# Designing an antibody against a nuclear transport factor 2 family protein

The target, a nuclear transport factor 2 family protein from Bacteroidota: MENFGTSAALITAVLMNYFSGIYNGDVPLLKSVFHSQAIVGFDINGETHFKTVNQYLEGVKNRKSPHELGEEFKMKILSLEIINNTAVAKVQVPIFDYDYYDLLSLIFVDGKWVISNKLATKVN

The starting antibody Fv, with its heavy chain (HC) and light chain (LC) each numbered sequentially: VH: QVQLQESGPGLVKPSQTLSLTCSFSGFSLSSSGFNVGWIRQPSGKGLEWLAHILRRGRKFYNPSLKSRLTISKDTSKNQVSLKITSVTAADTAVYFCAHLILMGYYFDYWGQGTLVTVSS VL: DIQMTQSTSSLSASVGDRVTITCRASQSISKWLNWYQQKPGKAVKLLIYYSDGLYSGVPSRFSGSGSGTDYTLTISSLQQEDFATYFCQQAKSKQETFGQGTKLEIK

The predicted pose of the binder on its target:
């Protein structure tokens, strides 16, 4: 079991790669931060959608990235809680002229932290 | 059902300011992240993008016309406006407003257009 | 800026024909290409986004393809209501530009 300080640093690096992947539309980078079996859920205006990682990444590939649209990078970690080899993070992902909040679960497996589940909602 | 409708003066004299308004029904500017663009078409010619305004107010202008264009919105009236200063005969065109989908930079709903003629 | 060229200004065709309309960009636009239909006195309609995405409510006889600089709109079996002018639009840059249009006329 790693101590909190070491785990928090590793998870923060994963989350920064997650933000960079979203901001630049970097599919290989985004794929690297997810567990292959992760589920991605979205609440868009009260309508619920669930996607596999590959379905989510296909959507990322087929859209303009926030960087291409000239948006400022404003992603940030709001909270992080770590219990043993599991973690939850609340992050803010302001993209496409909306304020998205993502609830992320992470797990330490095969020597690294990966996102095991993403739930996203847009707030206005 | 979303509908957009342009209104304008019909006839404008050279050197004056052309003012156009886009009105919406079926959507509110304050409720759905509604982005609006202006496109014009001179007679017998292609389409020319002029400007767009995002739901939170960020504005973009065609660089070749930027010094003459002002786009604005009034959410209480559910309207977007475009002004073009110092008009000439080259500004004679049908003017369209359209809903912009930001993720793909495409216009899914268009108004029918309004003809503006610049003539003395 | 990115210039869009539709080399054919008009085409004549009959109901039932397969029609292909082409559009070329002055540089690669990475599939960021949309197609629109315009009829006199009517609102412009979106047909295809991102080179090959069929917009909701558009008949399946319309399809798009292409990559890099060369893109096509295909109507597999032309209907009476398809006689119109068709425009491409690049969405690669923030300065959106359109082709000059291709008018599809009844033969």

Every structure and binding outcome here is a computed prediction, not a laboratory measurement.

1. Problem: Does phenylalanine in place of LC Tyr50 make the complex less stable? Solution: No, predicted stability is about the same, and the starting design remains the incumbent. Either ring at this CDR-L2 position rests against target Asn62, suggesting that the tyrosine hydroxyl adds little.

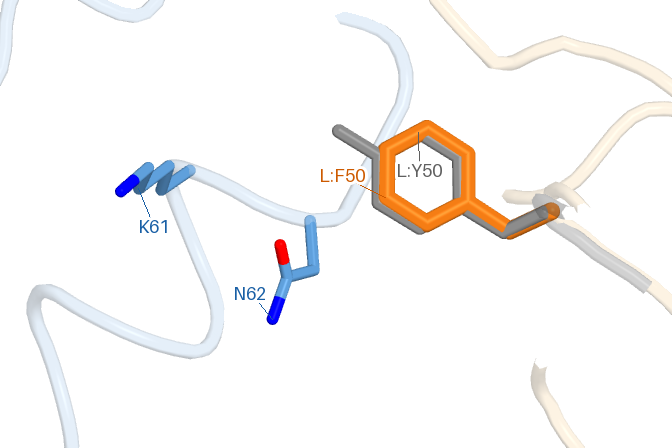
Phenylalanine (orange) in place of LC Tyr50 (gray), with target Lys61 and Asn62 (blue). These views use one predicted model apiece and draw its polar contacts as dashes; the text goes by what most predictions agree on, which may be fewer bonds.

2. Problem: Say we put lysine in place of HC Arg56, aspartate in place of HC Ile101 and isoleucine in place of HC Leu102. Gain, loss or no real change? Solution: A large predicted loss. In the incumbent, HC Arg56 in CDR-H2 forms a salt bridge with target Asp99, while HC Leu102 in CDR-H3 touches target Leu69 and Phe96. HC Ile101 has no consistent partner. The variant cannot be placed reliably on the target, and no single substitution can be blamed.

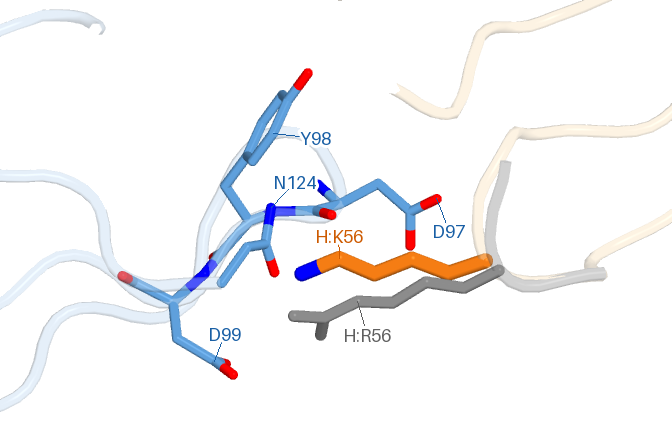
Lysine in place of HC Arg56, overlaid on the incumbent's pose, with target Asp97, Asp99 and Asn124.

3. Problem: May I ask whether glutamine in place of HC Met103 reduces the binder's hold? Solution: No, the predicted hold is essentially unaffected, so methionine stays. Both residues lie against target Phe96 and form a backbone-to-backbone hydrogen bond with target Lys64, which needs no particular side chain. Glutamine also reaches target Arg63. Nearby, HC Tyr105 gains contact with target Lys64, while HC Leu102 loses target Leu69.

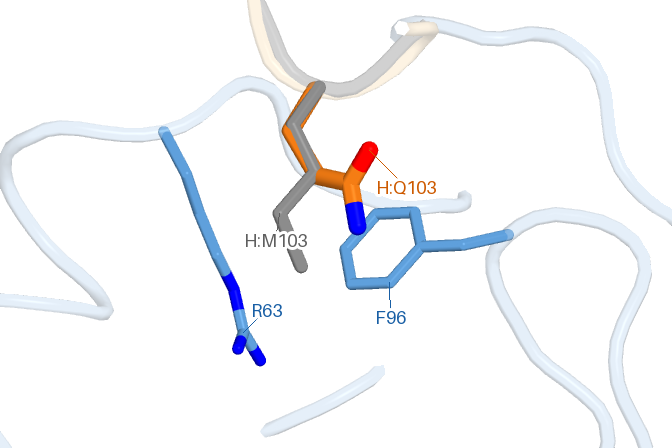
Glutamine in place of HC Met103, with target Arg63 and Phe96.

4. Problem: Before anything is ordered, do glycine in place of HC Ser32, phenylalanine in place of LC Tyr50 and aspartate in place of LC Ala91 together hurt binding? Solution: Yes, predicted binding suffers. In the incumbent, HC Ser32 only grazes target Tyr98, and the backbone of LC Ala91 hydrogen-bonds to target Lys64. The phenylalanine is neutral alone, which casts suspicion on the other two substitutions, but the variant's position is too uncertain to reveal a cause.

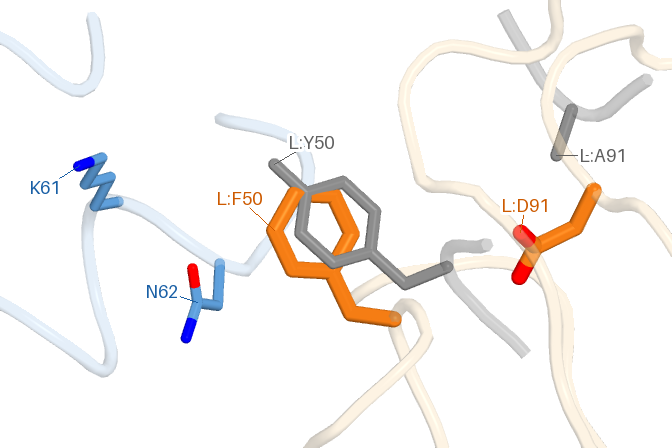
Phenylalanine in place of LC Tyr50 and aspartate in place of LC Ala91, with target Lys61 and Asn62.

5. Problem: Do threonine in place of HC Arg55, histidine in place of HC Arg58 and tyrosine in place of HC Met103 leave binding unchanged? Solution: No, predicted binding falls sharply. The incumbent's HC Arg55 hydrogen-bonds to target Asn124 and the backbone of target Asp97, and HC Arg58 to the backbone of target Gly70. Shorter side chains may not reach these partners, though without a dependable model of the complex, the bulky tyrosine is also a suspect.

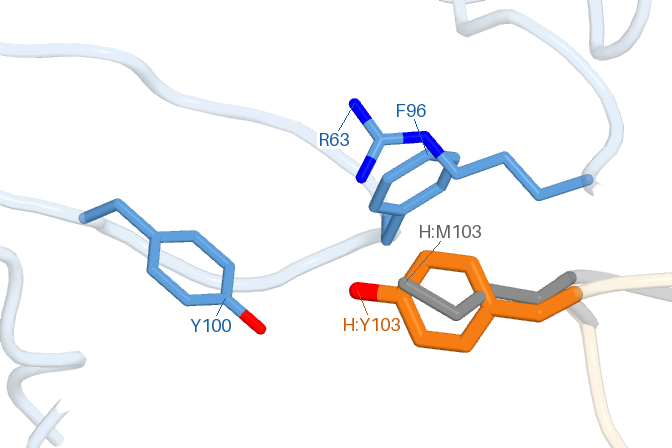
Tyrosine in place of HC Met103, overlaid on the incumbent's pose, with target Arg63, Phe96 and Tyr100.

6. Problem: With valine in place of HC Leu54, glycine in place of HC Leu102 and phenylalanine in place of LC Tyr50, is the binder tighter or looser than the incumbent? Solution: Far looser, by prediction. HC Leu54 only brushes target Asp97, but glycine removes the side chain that covers target Leu69 and Phe96 and may make CDR-H3 floppier. That explanation is tentative, since the substitutions come together and the variant has no clear binding orientation.

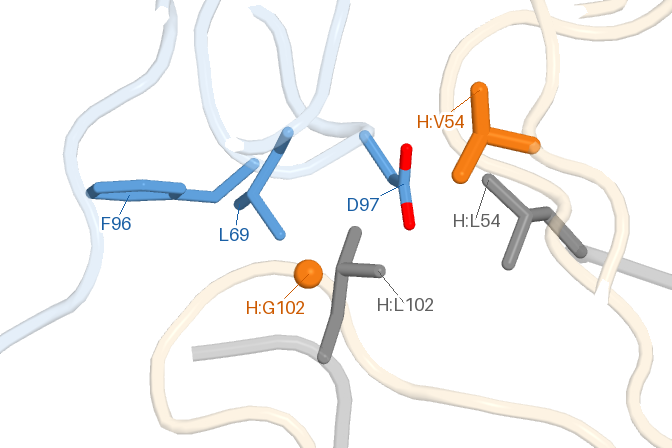
Glycine in place of HC Leu102 and valine in place of HC Leu54, with target Leu69, Phe96 and Asp97.

7. Problem: Does tryptophan in place of HC Leu54 make the association less stable? Solution: No, the predicted association is far more stable, and this variant becomes the incumbent. Where leucine hardly reaches the target, the broad indole lies against target Leu69, Glu71 and Asp97, probably filling unused space beside CDR-H2. Meanwhile, HC Arg56 moves a hydrogen bond from the target backbone at Asp97 to that at Asn124, and HC Leu102 loses touch with target Leu69.

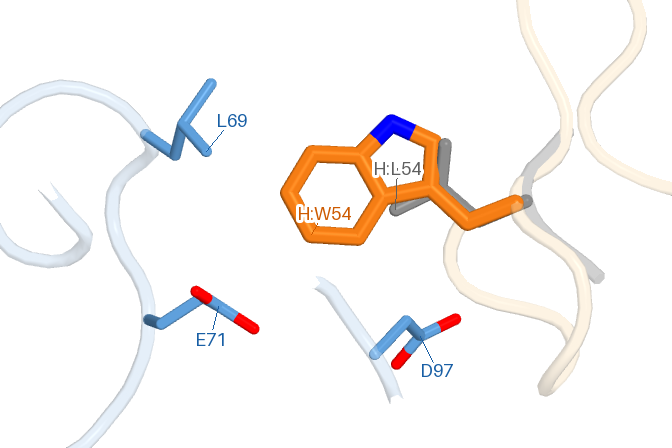
Tryptophan in place of HC Leu54, with target Leu69, Glu71 and Asp97.

8. Problem: Say we put lysine in place of HC Arg56 on its own. Gain, loss or no real change? Solution: No real change in predicted binding, so arginine stays. Lysine preserves the contacts with target Asp97, the salt bridge to target Asp99 and the hydrogen bond to the backbone of target Asn124. Either long, positive side chain seems to serve beside this acidic patch.

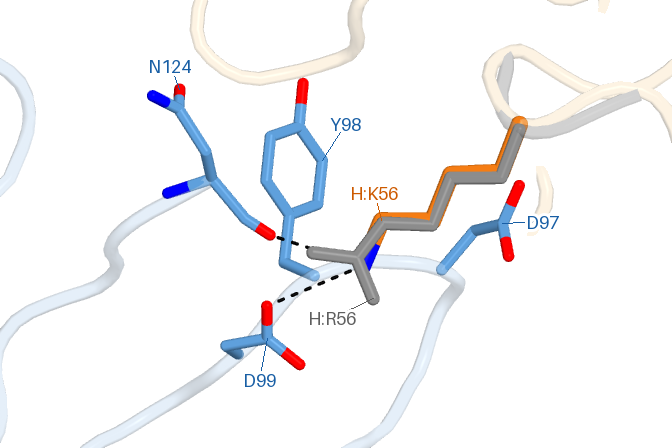
Lysine in place of HC Arg56, with target Asp97, Tyr98, Asp99 and Asn124.

9. Problem: If you don't mind my asking, does aspartate in place of HC Met103 reduce the hold on the target? Solution: Yes, the predicted hold is reduced. The contacts with target Arg63, Lys64 and Phe96 all persist, so they do not explain the loss. One possibility is that a short, charged side chain pays a price for shedding water beside the phenylalanine ring.

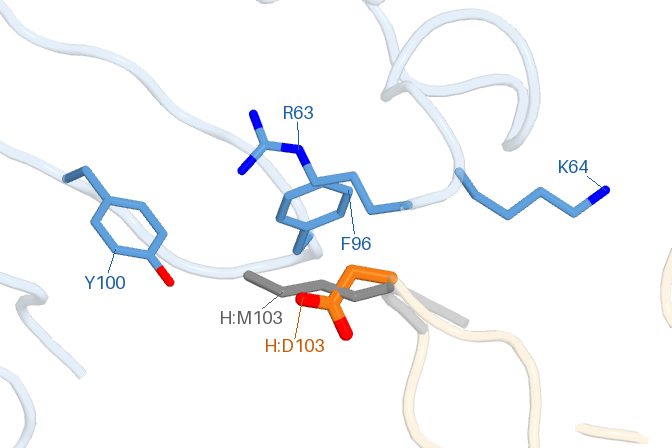
Aspartate in place of HC Met103, with target Arg63, Lys64, Phe96 and Tyr100.

10. Problem: Before aspartate in place of HC Leu29 goes on an order sheet, does it hurt binding? Solution: No, it is predicted to help, and it joins the incumbent. Leucine at this CDR-H1 position makes no lasting contact with the target, whereas aspartate hydrogen-bonds to target Tyr98. A carboxylate is a good acceptor, and the gain plausibly comes from bringing this position into the interface.

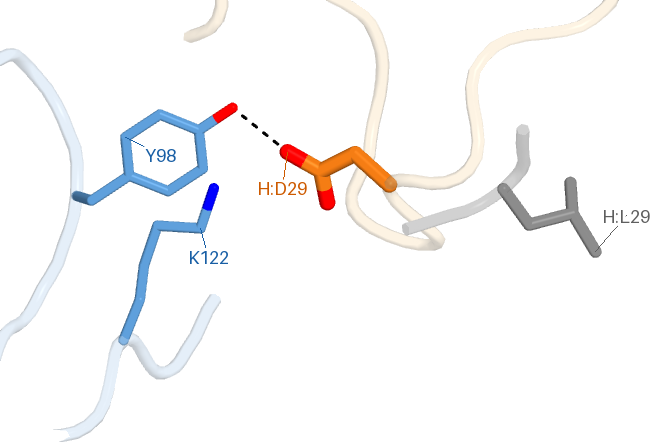
Aspartate in place of HC Leu29, with target Tyr98 and Lys122.

11. Problem: Does tyrosine in place of HC Arg56 leave binding unchanged? Solution: No, predicted binding drops steeply. Tyrosine still touches target Asp97 and bonds to it through its own backbone. It loses the salt bridge to target Asp99, along with the contacts to target Tyr98 and Asn124. Since lysine is tolerated here, the missing positive charge is a likely cause.

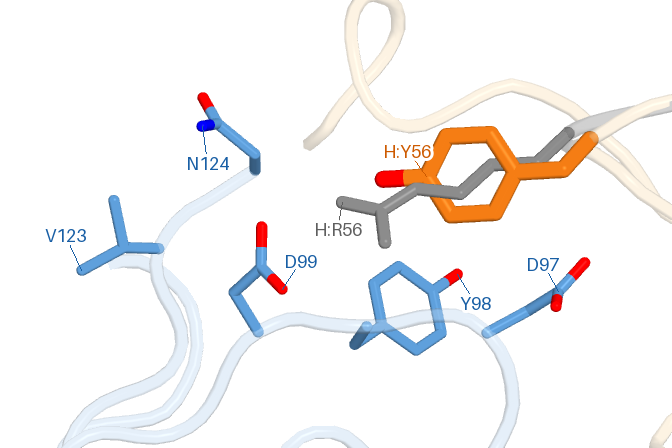
Tyrosine in place of HC Arg56, with target Asp97, Tyr98, Asp99 and Asn124.

12. Problem: With arginine in place of HC Ser30, lysine in place of HC Arg56 and glutamine in place of HC Met103, is the binder tighter or looser than the incumbent? Solution: Tighter, by prediction, and all three carry forward. Neither residue at HC position 30 engages the target consistently. Lysine keeps the bridge to target Asp99 but loses target Tyr98 and Asn124, while glutamine keeps target Lys64 and Phe96 but loses target Arg63. These contacts do not explain the gain. The lysine and glutamine are each neutral in earlier backgrounds, but the arginine is never tested alone, so credit stays with the combination.

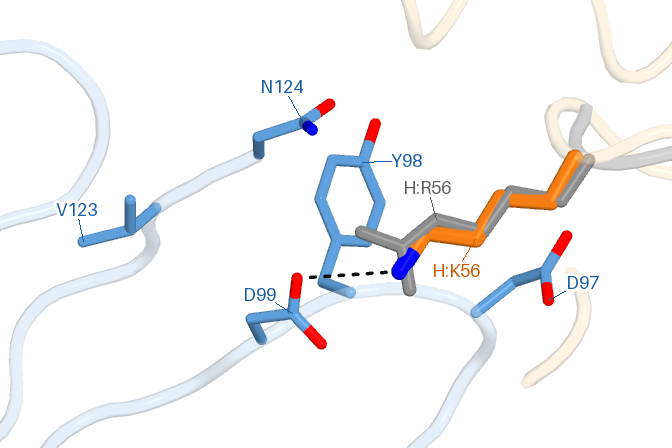
Lysine in place of HC Arg56, with target Asp97, Tyr98, Asp99, Val123 and Asn124.

13. Problem: Does aspartate in place of HC Gln103 make the association less stable? Solution: Yes, predicted stability falls, and glutamine stays. Aspartate retains target Lys64 and Phe96 and adds target Arg63, while HC Asp29 gains a hydrogen bond to target Asn124. Lost contacts are again not the explanation, which supports the idea that this position tolerates a carboxylate poorly.

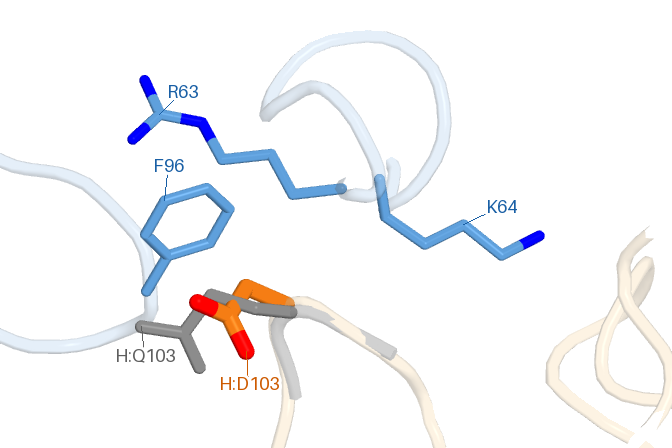
Aspartate in place of HC Gln103, with target Arg63, Lys64 and Phe96.

14. Problem: Say we put glutamine in place of LC Trp32. Gain, loss or no real change? Solution: A predicted loss, so the incumbent stands. This CDR-L1 tryptophan lies against target Arg63 and Lys64. Glutamine instead hydrogen-bonds to target Lys64 and Glu68, and HC Tyr105 picks up contact with that lysine. An aromatic face suits long, positive side chains, and the new bonds apparently do not make up for its removal.

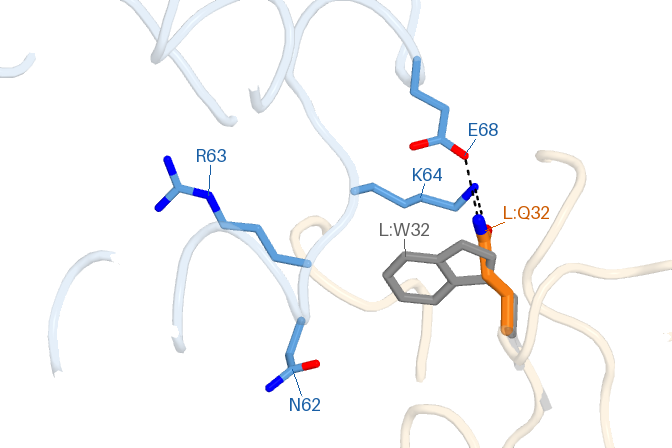
Glutamine in place of LC Trp32, with target Asn62, Arg63, Lys64 and Glu68.

The best design comes from trial 12 and is predicted to bind far better than the start. It carries HC Asp29, Arg30, Trp54, Lys56 and Gln103: VH: QVQLQESGPGLVKPSQTLSLTCSFSGFSDRSSGFNVGWIRQPSGKGLEWLAHIWRKGRKFYNPSLKSRLTISKDTSKNQVSLKITSVTAADTAVYFCAHLILQGYYFDYWGQGTLVTVSS VL: DIQMTQSTSSLSASVGDRVTITCRASQSISKWLNWYQQKPGKAVKLLIYYSDGLYSGVPSRFSGSGSGTDYTLTISSLQQEDFATYFCQQAKSKQETFGQGTKLEIK

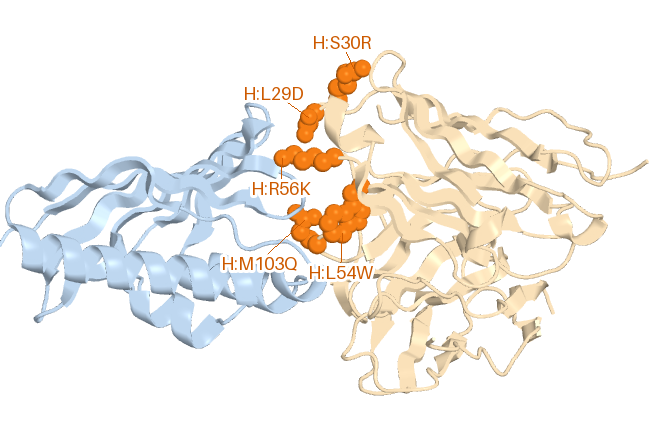
The final complex, with the target pale blue, the binder pale orange and the substituted side chains as orange spheres.

Against this target, the predictions favor a large aromatic side chain at HC position 54, spanning target Leu69, Glu71 and Asp97, and arginine or lysine at HC position 56, facing target Asp99. They also favor aspartate at HC position 29, which in the confidently modelled final complex bonds to target Tyr98 and forms a salt bridge with target Lys122. Tryptophan suits LC position 32, and uncharged methionine or glutamine suits HC position 103.

HC Arg55, Arg58 and Leu102 also carry the interface and look worth keeping, although they are changed only alongside other residues. The backbones of LC Ala91 and Lys92 add hydrogen bonds to target Lys64. The predictions disfavor tyrosine at HC position 56, aspartate at HC position 103, and trading the ring of LC Trp32 for glutamine's hydrogen bonds.